The starting design is a 238-residue antibody Fv, modelled against a DUF982 domain-containing protein from the Rhizobium/Agrobacterium group. Every structure and binding outcome here is computed, not measured.

Target: MKKRVMSDPNWPEPVIITVGRRSPEIIRTPAEALIYLTNKWPGARNERYRTATEFCSAALRRQVDAASARETFLSAALEAGMLQ

Starting design: VH: QVQLVESGGGVVRPGRSLRLSCAASGFTFSDSSMNWVRQAPGKGLEWVAYISFDSRLKYYRDSVKGRFTISRDDSKNTLYLQMNSLRTEDTAVYYCARDHWTSNRRTGNREYMDVWGLGTTVTVSS VL: DIVMTQSPLSLSVTPGEPASISCRSSQSLLFINGNNYLDWYLQKPGHSPQLLIYLASNRFSGVPDRFSGSGSGTEYTLKISRVEAEDVGVYYCMQSVETPLTFGQGTKLEIK

Backbone model:
């Protein structure tokens, strides 16, 4: 019997999140990004944030590729000033 | 007042096409993801298709993939469902439904269908 | 696809008495963020569906507090503490943890 399995593929290049004086956080996968967006996101929860959550969730279900999810997460983080 | 009004239903023979429209008013349409949900006569609810607020994600139930296309025109505040190669099992009332998006630490990121239209009837019969 | 199974499929209730509807899923509706993606809808006769409960237990705005939802994982319950005449209709559970979104078969509630 074949089941649909969630996947959490590593990004070839991690995203490094830097917020104020906090230690940098290294985000390597769509699942890690989704947990960060849900539980730790200090910025506005705007359109780019929403797109990042949607794409990271879709990547876990293999409905979009992990690279697309990474791009949306980078875009939200850049807009929020969280990249070095 | 928030409102969704479907149109474009009708009676057609199998193999024909219909285009359903869903006109939105009373809210910022471009902020909402949208669904089509159908209900065959005397039967339960069946999800058909989804389109994200920015149109970058579209999902379909398997039985309509390749035949139905969901789309939106934000300048007209209108959601569409293009239905090709219609079959008798597509006979139903078709509802459009707005997804309300919420985001907080307790509930997470969630969409739920909070506003529904009145429905438009599609009948596919030989 | 996640199969949603409701029980009972039909209820007949005396006004003022409680009602309880169960919903079971073929797979867990718990997502990695800790939420159970189970919603409840009511379709009154001749009307479109309306949202009652989202994320298993949250009452939607304007829904009377006699409605409550509970459950986790694969088992969920909608309770009406005291049924009123306006509560008649068909109740559906729906999962939104993955596509395709899927509904239960519906539970028809009638007044005795």
């Amino acid at each position: 019997m074949k089941k649909r399995v969630m996947s959490d593929p590593n990004w070839p290049e991690p995203v490094i999140i830097t917020v104020g004086r906090r230690s940098p956080e290294i985000i390597r996968t769509p699942a890690e990004a989704l947990i960060y967006l849900t539980n730790k996101w200090p910025g506005a929860r705007n359109e780019r944030y929403r797109t990042a959550t949607e794409f990271c969730s879709a990547a876990l279900r293999r409905q979009v590729d992990a690279a697309s999810a990474r791009e949306t997460f980078l875009s939200a983080a850049l807009e929020a000033g969280m990249l070095q | 007042q928030v409102q969704l009004v479907e149109s474009g239903g009708g009676v057609v023979r199998p193999g024909r096409s219909l285009r359903l429209s869903c006109a939105a008013s009373g809210f910022t349409f471009s902020d909402s993801s949208m669904n089509w949900v159908r209900q065959a006569p005397g039967k339960g609810l069946e999800w058909v298709a989804y389109i994200s607020f920015d149109s970058r994600l579209k999902y379909y139930r398997d039985s309509v993939k390749g035949r139905f296309t969901i789309s939106r025109d934000d300048s007209k505040n209108t959601l569409y469902l293009q239905m090709n190669s219609l079959r008798t099992e597509d006979t139903a009332v078709y509802y459009c439904a707005r997804d309300h998006w919420t985001s907080n630490r307790r509930t997470g990121n969630r969409e739920y269908m909070d506003v529904w239209g009145l429905g438009t009837t599609v009948t596919v019969s030989s | 696809d996640i199969v949603m199974t409701q029980s009972p499929l039909s209820l007949s209730v005396t006004p003022g008495e409680p009602a309880s509807i169960s919903c079971r899923s073929s797979q867990s509706l718990l997502f990695i963020n800790g939420n159970n993606y189970l919603d409840w809808y009511l379709q009154k006769p001749g009307h479109s569906p309306q949202l009652l409960i989202y994320l298993a237990s949250n009452r939607f705005s304007g829904v009377p507090d006699r409605f409550s939802g509970s459950g986790s994982g694969t088992e969920y319950t909608l309770k009406i503490s005291r049924v009123e005449a306006e509560d008649v209709g068909v109740y559906y559970c729906m999962q939104s943890v993955e596509t395709p979104l899927t509904f239960g078969q519906g539970t028809k509630l009638e007044i005795k």

Numbering runs sequentially along each chain, not by an antibody scheme. Binder residues are labelled heavy-chain or light-chain; unlabelled residues are the target's.

The Fv sits across a mostly helical surface. In the middle, heavy-chain Phe53 lies against Glu47, Arg50 and Glu54, and heavy-chain Trp101 against Tyr49 and Arg50. Heavy-chain Ser103, in CDR-H3, reaches Arg45 in a target loop. Light-chain Phe31, Ile32 and Asn33 cover a patch that includes Leu34 and Thr38, while CDR-L3 hydrogen-bonds to Arg61 and Gln63.

## Mutant 1: light-chain N33S

With light-chain N33S, the binder is predicted to bind the target much as before. The asparagine rests against Thr38, which the shorter serine hardly reaches. Elsewhere, light-chain Gln27, Leu30 and Glu98 pick up contacts with Lys3 or Arg4. Either these compensate or the Thr38 contact is worth little. The starting design remains the current lead.

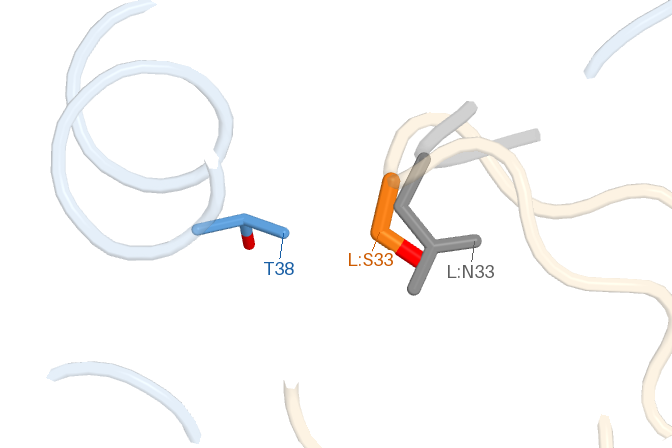
Light-chain N33S beside Thr38, with the old side chain gray, the new one orange and the target blue. Dashes in these pictures mark polar contacts in a single prediction; some don't hold up in repeat predictions, and the text doesn't count them.

## Mutant 2: heavy-chain S103Y

Carrying heavy-chain S103Y, the Fv is expected to be a far weaker binder than the current lead. The serine tucks against Arg45 and hydrogen-bonds to it. With tyrosine, the complex cannot be modelled reliably, so the new contacts are unknown. The ring may simply be too large for this spot.

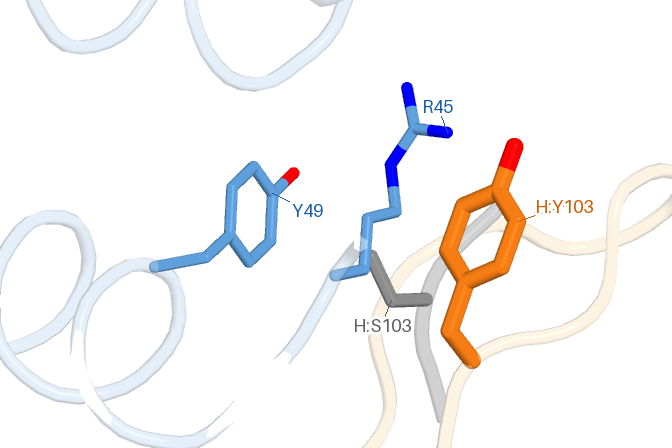
Heavy-chain S103Y with the target's Arg45 and Tyr49.

## Mutant 3: light-chain V97E

Relative to the current lead, light-chain V97E is predicted to favor complex formation. The valine's contribution is a backbone hydrogen bond with Arg61. Glutamate keeps that bond and adds salt bridges to Arg61 and Arg4, which probably explains the gain: an acidic side chain now sits among basic neighbors. This mutant becomes the current lead.

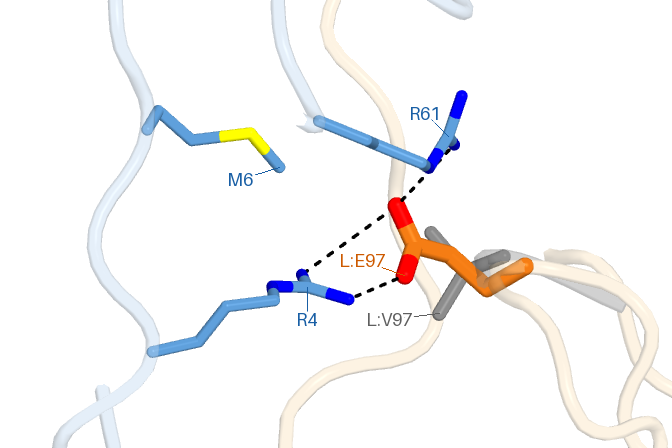
Light-chain V97E with the target's Arg4, Met6 and Arg61.

## Mutant 4: heavy-chain N109D and E111Y, light-chain T99P

The mutant combining heavy-chain N109D and E111Y with light-chain T99P is computed to bind less strongly than the current lead. Heavy-chain Asn109 hydrogen-bonds to Arg45 and Tyr49, but the aspartate here only grazes them. Neither residue at heavy-chain 111 makes a steady contact. The proline gives up threonine's hydrogen bond to Gln63 and leans on Arg61.

Heavy-chain Phe53 also loses Glu54, and light-chain Glu97 loses its bridge to Arg4. This mutant alone cannot say which substitution is responsible, and the set is dropped.

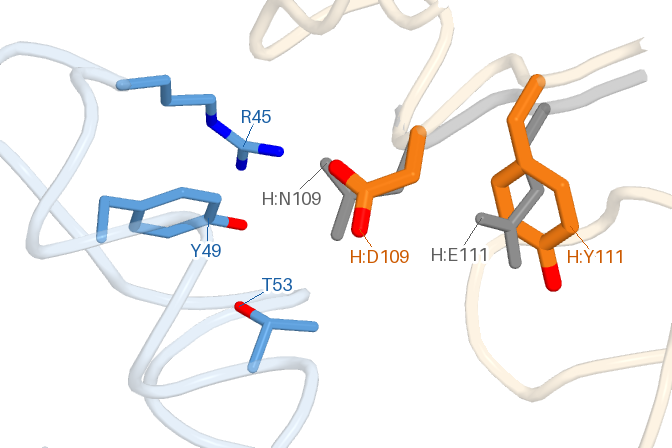
Heavy-chain N109D and E111Y with the target's Arg45, Tyr49 and Thr53.

## Mutant 5: heavy-chain Y50F and F53G

The prediction for heavy-chain Y50F with F53G: the pair seems to hurt binding badly. In the current lead, heavy-chain Tyr50 only brushes Glu54, whereas heavy-chain Phe53 spans Glu47, Arg50 and Glu54 along a helix face. The mutant has no dependable structure on the target. Glycine removes the whole ring and loosens the backbone, making it the likelier culprit, though it is not tested alone.

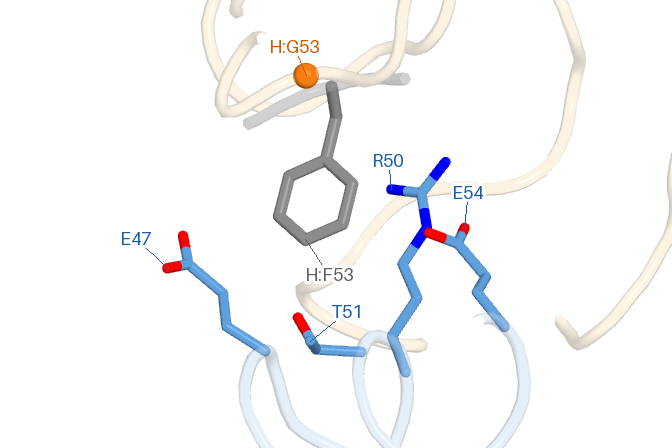
Heavy-chain F53G laid onto the earlier design's pose, with the target's Glu47, Arg50, Thr51 and Glu54.

## Mutant 6: heavy-chain S103D

If the binder is given heavy-chain S103D, it is expected to bind the target far worse. Trading serine's hydrogen bond to Arg45 for a salt bridge looks attractive on paper, yet no trustworthy complex emerges. Since both tyrosine and aspartate fare badly, the position probably depends on serine's small size and the placement of its hydroxyl.

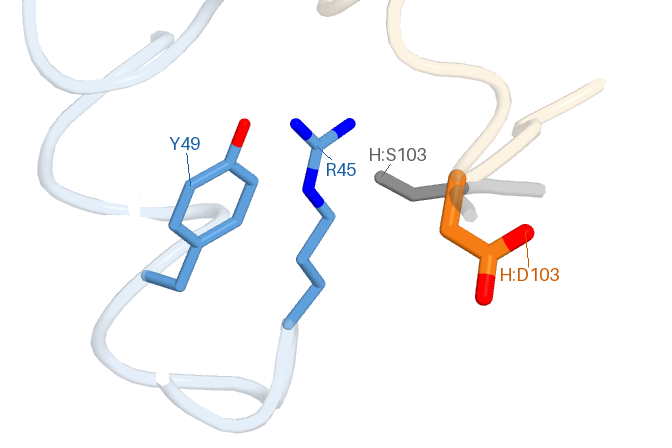
Heavy-chain S103D with the target's Arg45 and Tyr49.

## Mutant 7: heavy-chain R105K and G108D, light-chain I32V

With heavy-chain R105K and G108D plus light-chain I32V, the binder is predicted to bind far less avidly. Beforehand, heavy-chain Arg105 and Gly108 only skim the target loop around Arg45, while light-chain Ile32 sits on Ala31 and Leu34. The mutant's placement is too uncertain to read. Losing glycine could reshape CDR-H3, and valine offers less hydrophobic surface, but these effects cannot be separated.

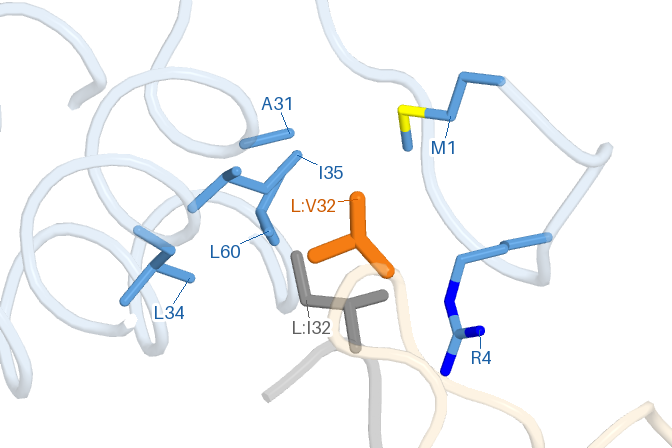
Light-chain I32V with target residues including Ala31, Leu34 and Ile35.

## Mutant 8: heavy-chain N109D, light-chain E98Q and L101N

Carrying heavy-chain N109D with light-chain E98Q and L101N, the Fv is modelled as a stronger binder than the current lead. This time the aspartate engages, turning asparagine's hydrogen bond to Arg45 into a salt bridge. It also keeps the hydrogen bond to Tyr49 and nestles against that residue.

Light-chain Gln98 still touches Arg4 but lacks glutamate's salt bridge, and light-chain 101 has no steady contact before or after. The Arg45 pairing is a plausible source of the gain, although no mutant isolates it. All three substitutions join light-chain V97E in the current lead.

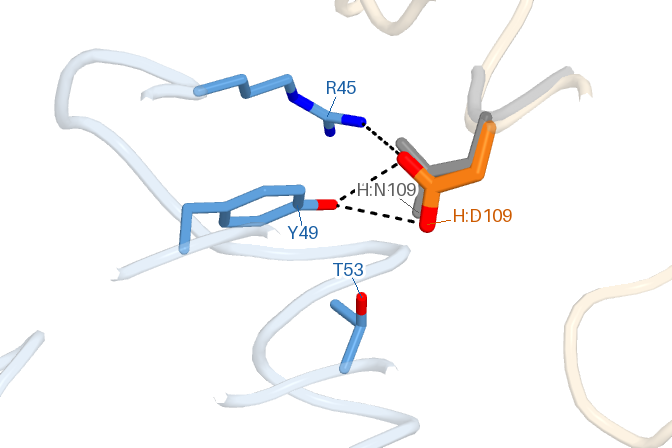
Heavy-chain N109D with the target's Arg45, Tyr49 and Thr53.

## Mutant 9: heavy-chain S52Y, light-chain T99Y

Relative to the current lead, heavy-chain S52Y with light-chain T99Y is predicted to disfavor complex formation. Where the serine scarcely meets Glu54, heavy-chain Tyr52 presses against Arg50, Thr51 and Glu54 and hydrogen-bonds to Thr51. Heavy-chain Asp99 and Glu111 even gain salt bridges to Arg50.

Against that, light-chain Tyr99 loses threonine's hydrogen bond to Gln63, heavy-chain Asp31 loses its backbone bond with Arg50, and heavy-chain Phe53 slips off Glu54. The new contacts may be displacing more valuable ones.

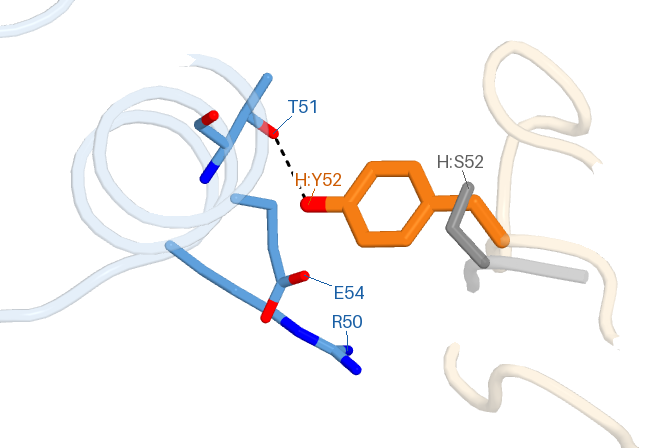
Heavy-chain S52Y with the target's Arg50, Thr51 and Glu54.

## Mutant 10: heavy-chain W101R, light-chain N33Y and E97Y

The mutant with heavy-chain W101R and light-chain N33Y and E97Y is computed to bind much less strongly than the current lead. It replaces the tryptophan on Tyr49 and Arg50, the asparagine on Thr38 and the glutamate paired with Arg61, and no reliable arrangement results. Putting arginine beside Arg50 while removing an acid from Arg61 plausibly makes a poor charge match, but each substitution's share is unknown.

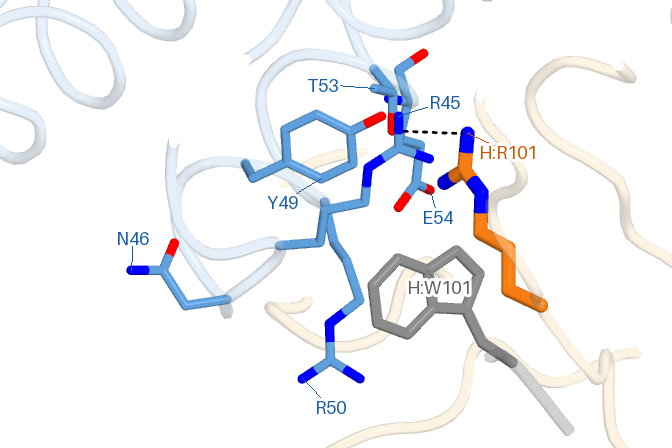
Heavy-chain W101R with target residues including Arg45, Tyr49 and Arg50.

## Mutant 11: heavy-chain F53Y, light-chain F31Y

The prediction for heavy-chain F53Y with light-chain F31Y: a large loss of binding. Heavy-chain Phe53 covers Glu47, Arg50 and Glu54, and light-chain Phe31 fits among Leu34, Ser57, Leu60 and Arg61. Each ring gains only a hydroxyl, yet the Fv can no longer be placed with confidence. One or both sites may have little tolerance for an added polar group.

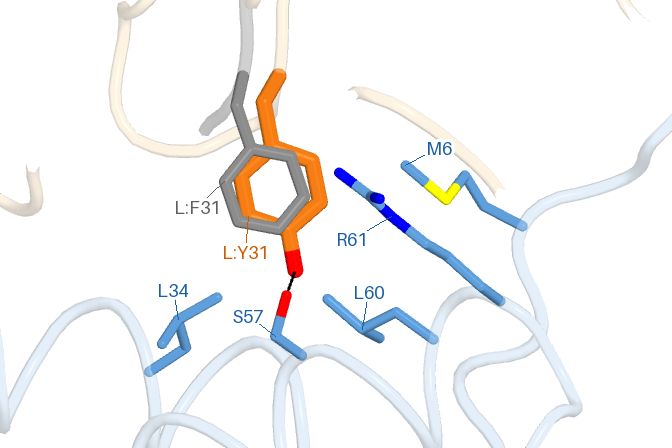
Light-chain F31Y with the target's Met6, Leu34, Ser57, Leu60 and Arg61.

## Mutant 12: light-chain Q27N and F31Y

Given light-chain Q27N and F31Y, the binder is expected to bind the target worse. Light-chain 27 stays marginal, moving from the edge of Lys3 and Arg4 to the edge of Lys2. The tyrosine keeps Leu34 and Arg61 and forms a hydrogen bond to Ser57, but loses phenylalanine's contact with Leu60. That may be a poor trade in a partly hydrophobic site, though light-chain F31Y never appears on its own.

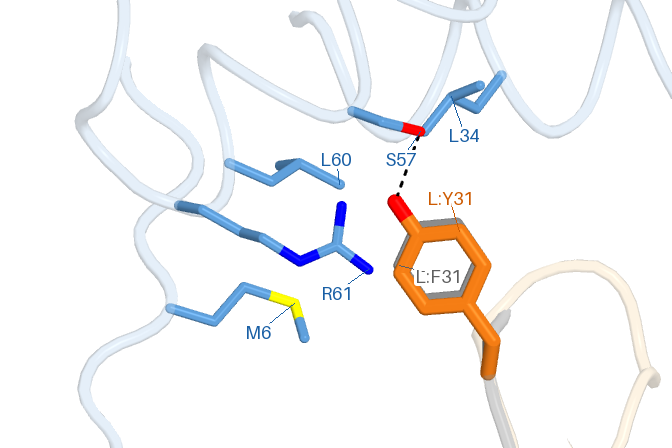
Light-chain F31Y among target residues including Leu34, Ser57, Leu60 and Arg61.

## Mutant 13: heavy-chain S33E and S103H

With heavy-chain S33E and S103H, the binder is predicted to bind far less avidly. The serines hydrogen-bond to Arg50 and Arg45 respectively, and their larger replacements yield no credible complex. Either substitution could be responsible, but the result fits the earlier suggestion that heavy-chain 103 needs to stay small.

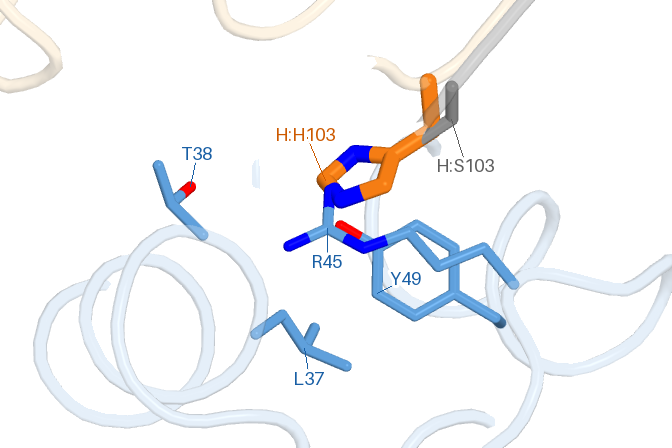
Heavy-chain S103H laid onto the earlier design's pose, with the target's Leu37, Thr38, Arg45 and Tyr49.

## Mutant 14: heavy-chain E111Y

Carrying heavy-chain E111Y, the Fv is modelled as a far weaker binder than the current lead. The glutamate lies near the like-charged Glu54, and the tyrosine makes no steady contact, so the local contacts do not explain the drop.

The damage may be indirect: heavy-chain Phe53 loses Glu54, heavy-chain Asp109 loses its hydrogen bond to Tyr49, and light-chain Phe31 loses Arg61. This substitution may also have held back mutant 4.

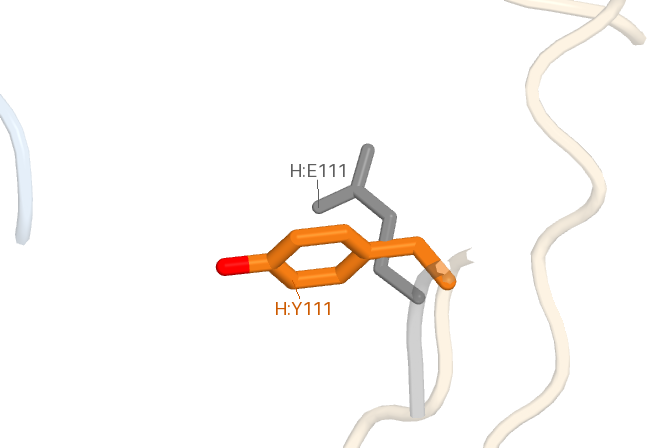
Heavy-chain E111Y, with no target residue close enough to draw.

## Mutant 15: light-chain N33D

Relative to the current lead, light-chain N33D is predicted to disfavor complex formation. Aspartate all but loses asparagine's contact with Thr38, and the hydrogen bonds from heavy-chain Tyr59 and light-chain Thr99 to Gln63 disappear. Serine also lets go of Thr38 in mutant 1 without a net cost, so the added charge or the changes at Gln63 are likelier explanations.

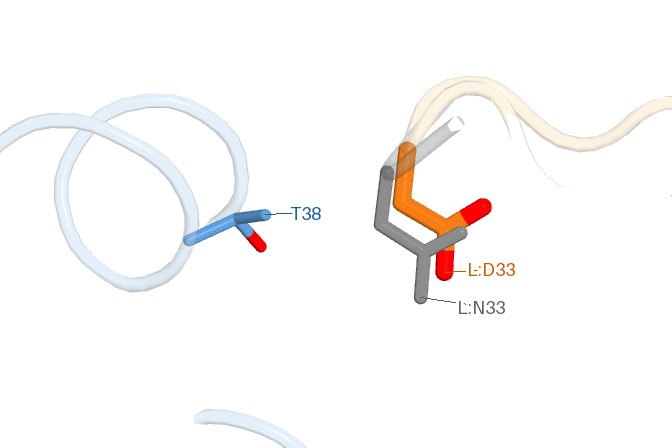
Light-chain N33D with the target's Thr38.

## Mutant 16: heavy-chain D99N, light-chain T99P

The mutant pairing heavy-chain D99N with light-chain T99P is computed to bind more strongly than the current lead. Heavy-chain 99 goes from grazing Arg50 to no steady contact, and the proline rests against Gln63 where threonine hydrogen-bonds to it.

The gains appear elsewhere. Heavy-chain Glu111 forms a salt bridge with Arg50, heavy-chain Leu57 reaches Ala58, and light-chain Gln98 hydrogen-bonds to the backbone of Arg61. These apparently outweigh losing heavy-chain Tyr59's hydrogen bond to Gln63 and CDR-L1's contacts with Ala31 and Thr38. Proline may stiffen CDR-L3 and asparagine may free Arg50 to pair differently, but neither gets sole credit. Both are kept.

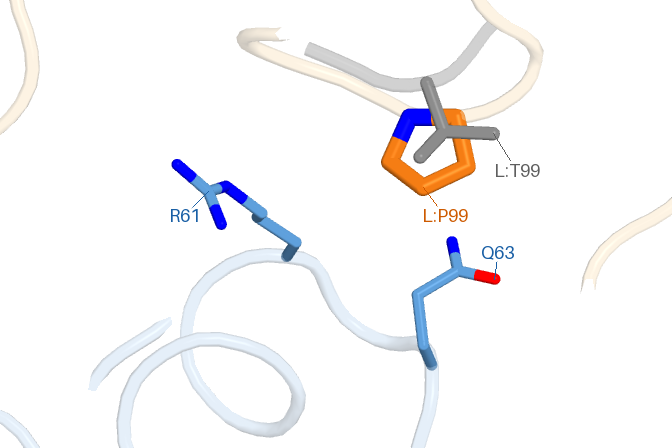
Light-chain T99P with the target's Arg61 and Gln63.

## The final design

Mutant 16 is the best design overall, with a confidently modelled interface and far better predicted binding than the start. It carries heavy-chain D99N and N109D, and light-chain V97E, E98Q, T99P and L101N.

Final design: VH: QVQLVESGGGVVRPGRSLRLSCAASGFTFSDSSMNWVRQAPGKGLEWVAYISFDSRLKYYRDSVKGRFTISRDDSKNTLYLQMNSLRTEDTAVYYCARNHWTSNRRTGDREYMDVWGLGTTVTVSS VL: DIVMTQSPLSLSVTPGEPASISCRSSQSLLFINGNNYLDWYLQKPGHSPQLLIYLASNRFSGVPDRFSGSGSGTEYTLKISRVEAEDVGVYYCMQSEQPPNTFGQGTKLEIK

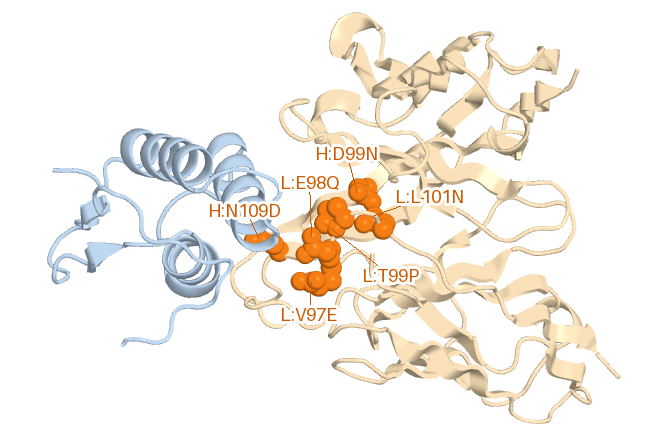
The whole final complex, with the target pale blue, the binder pale orange and side chains that differ from the start as orange spheres.

## What this target wants

The predictions favor keeping the aromatic core on the target's helices: heavy-chain Phe53 and Trp101 around Arg50, and light-chain Phe31 against Leu34 and Leu60. Around that core, they favor acids that can reach the target's arginines. Light-chain Glu97 near Arg61 has the cleanest support, although its salt bridges do not persist in the final model. There, heavy-chain Asp109 pairs with Arg45 and heavy-chain Glu111 with Arg50. Small serines at heavy-chain 33 and 103 supply hydrogen bonds to Arg50 and Arg45, while light-chain Gln98 and Pro99 fit against Arg61 and Gln63.

The predictions disfavor enlarging heavy-chain Ser103, even to an acid, as well as tyrosine at heavy-chain 111 and aspartate at light-chain 33. Every combination that alters a core aromatic also loses predicted binding, even when the ring gains only a hydroxyl.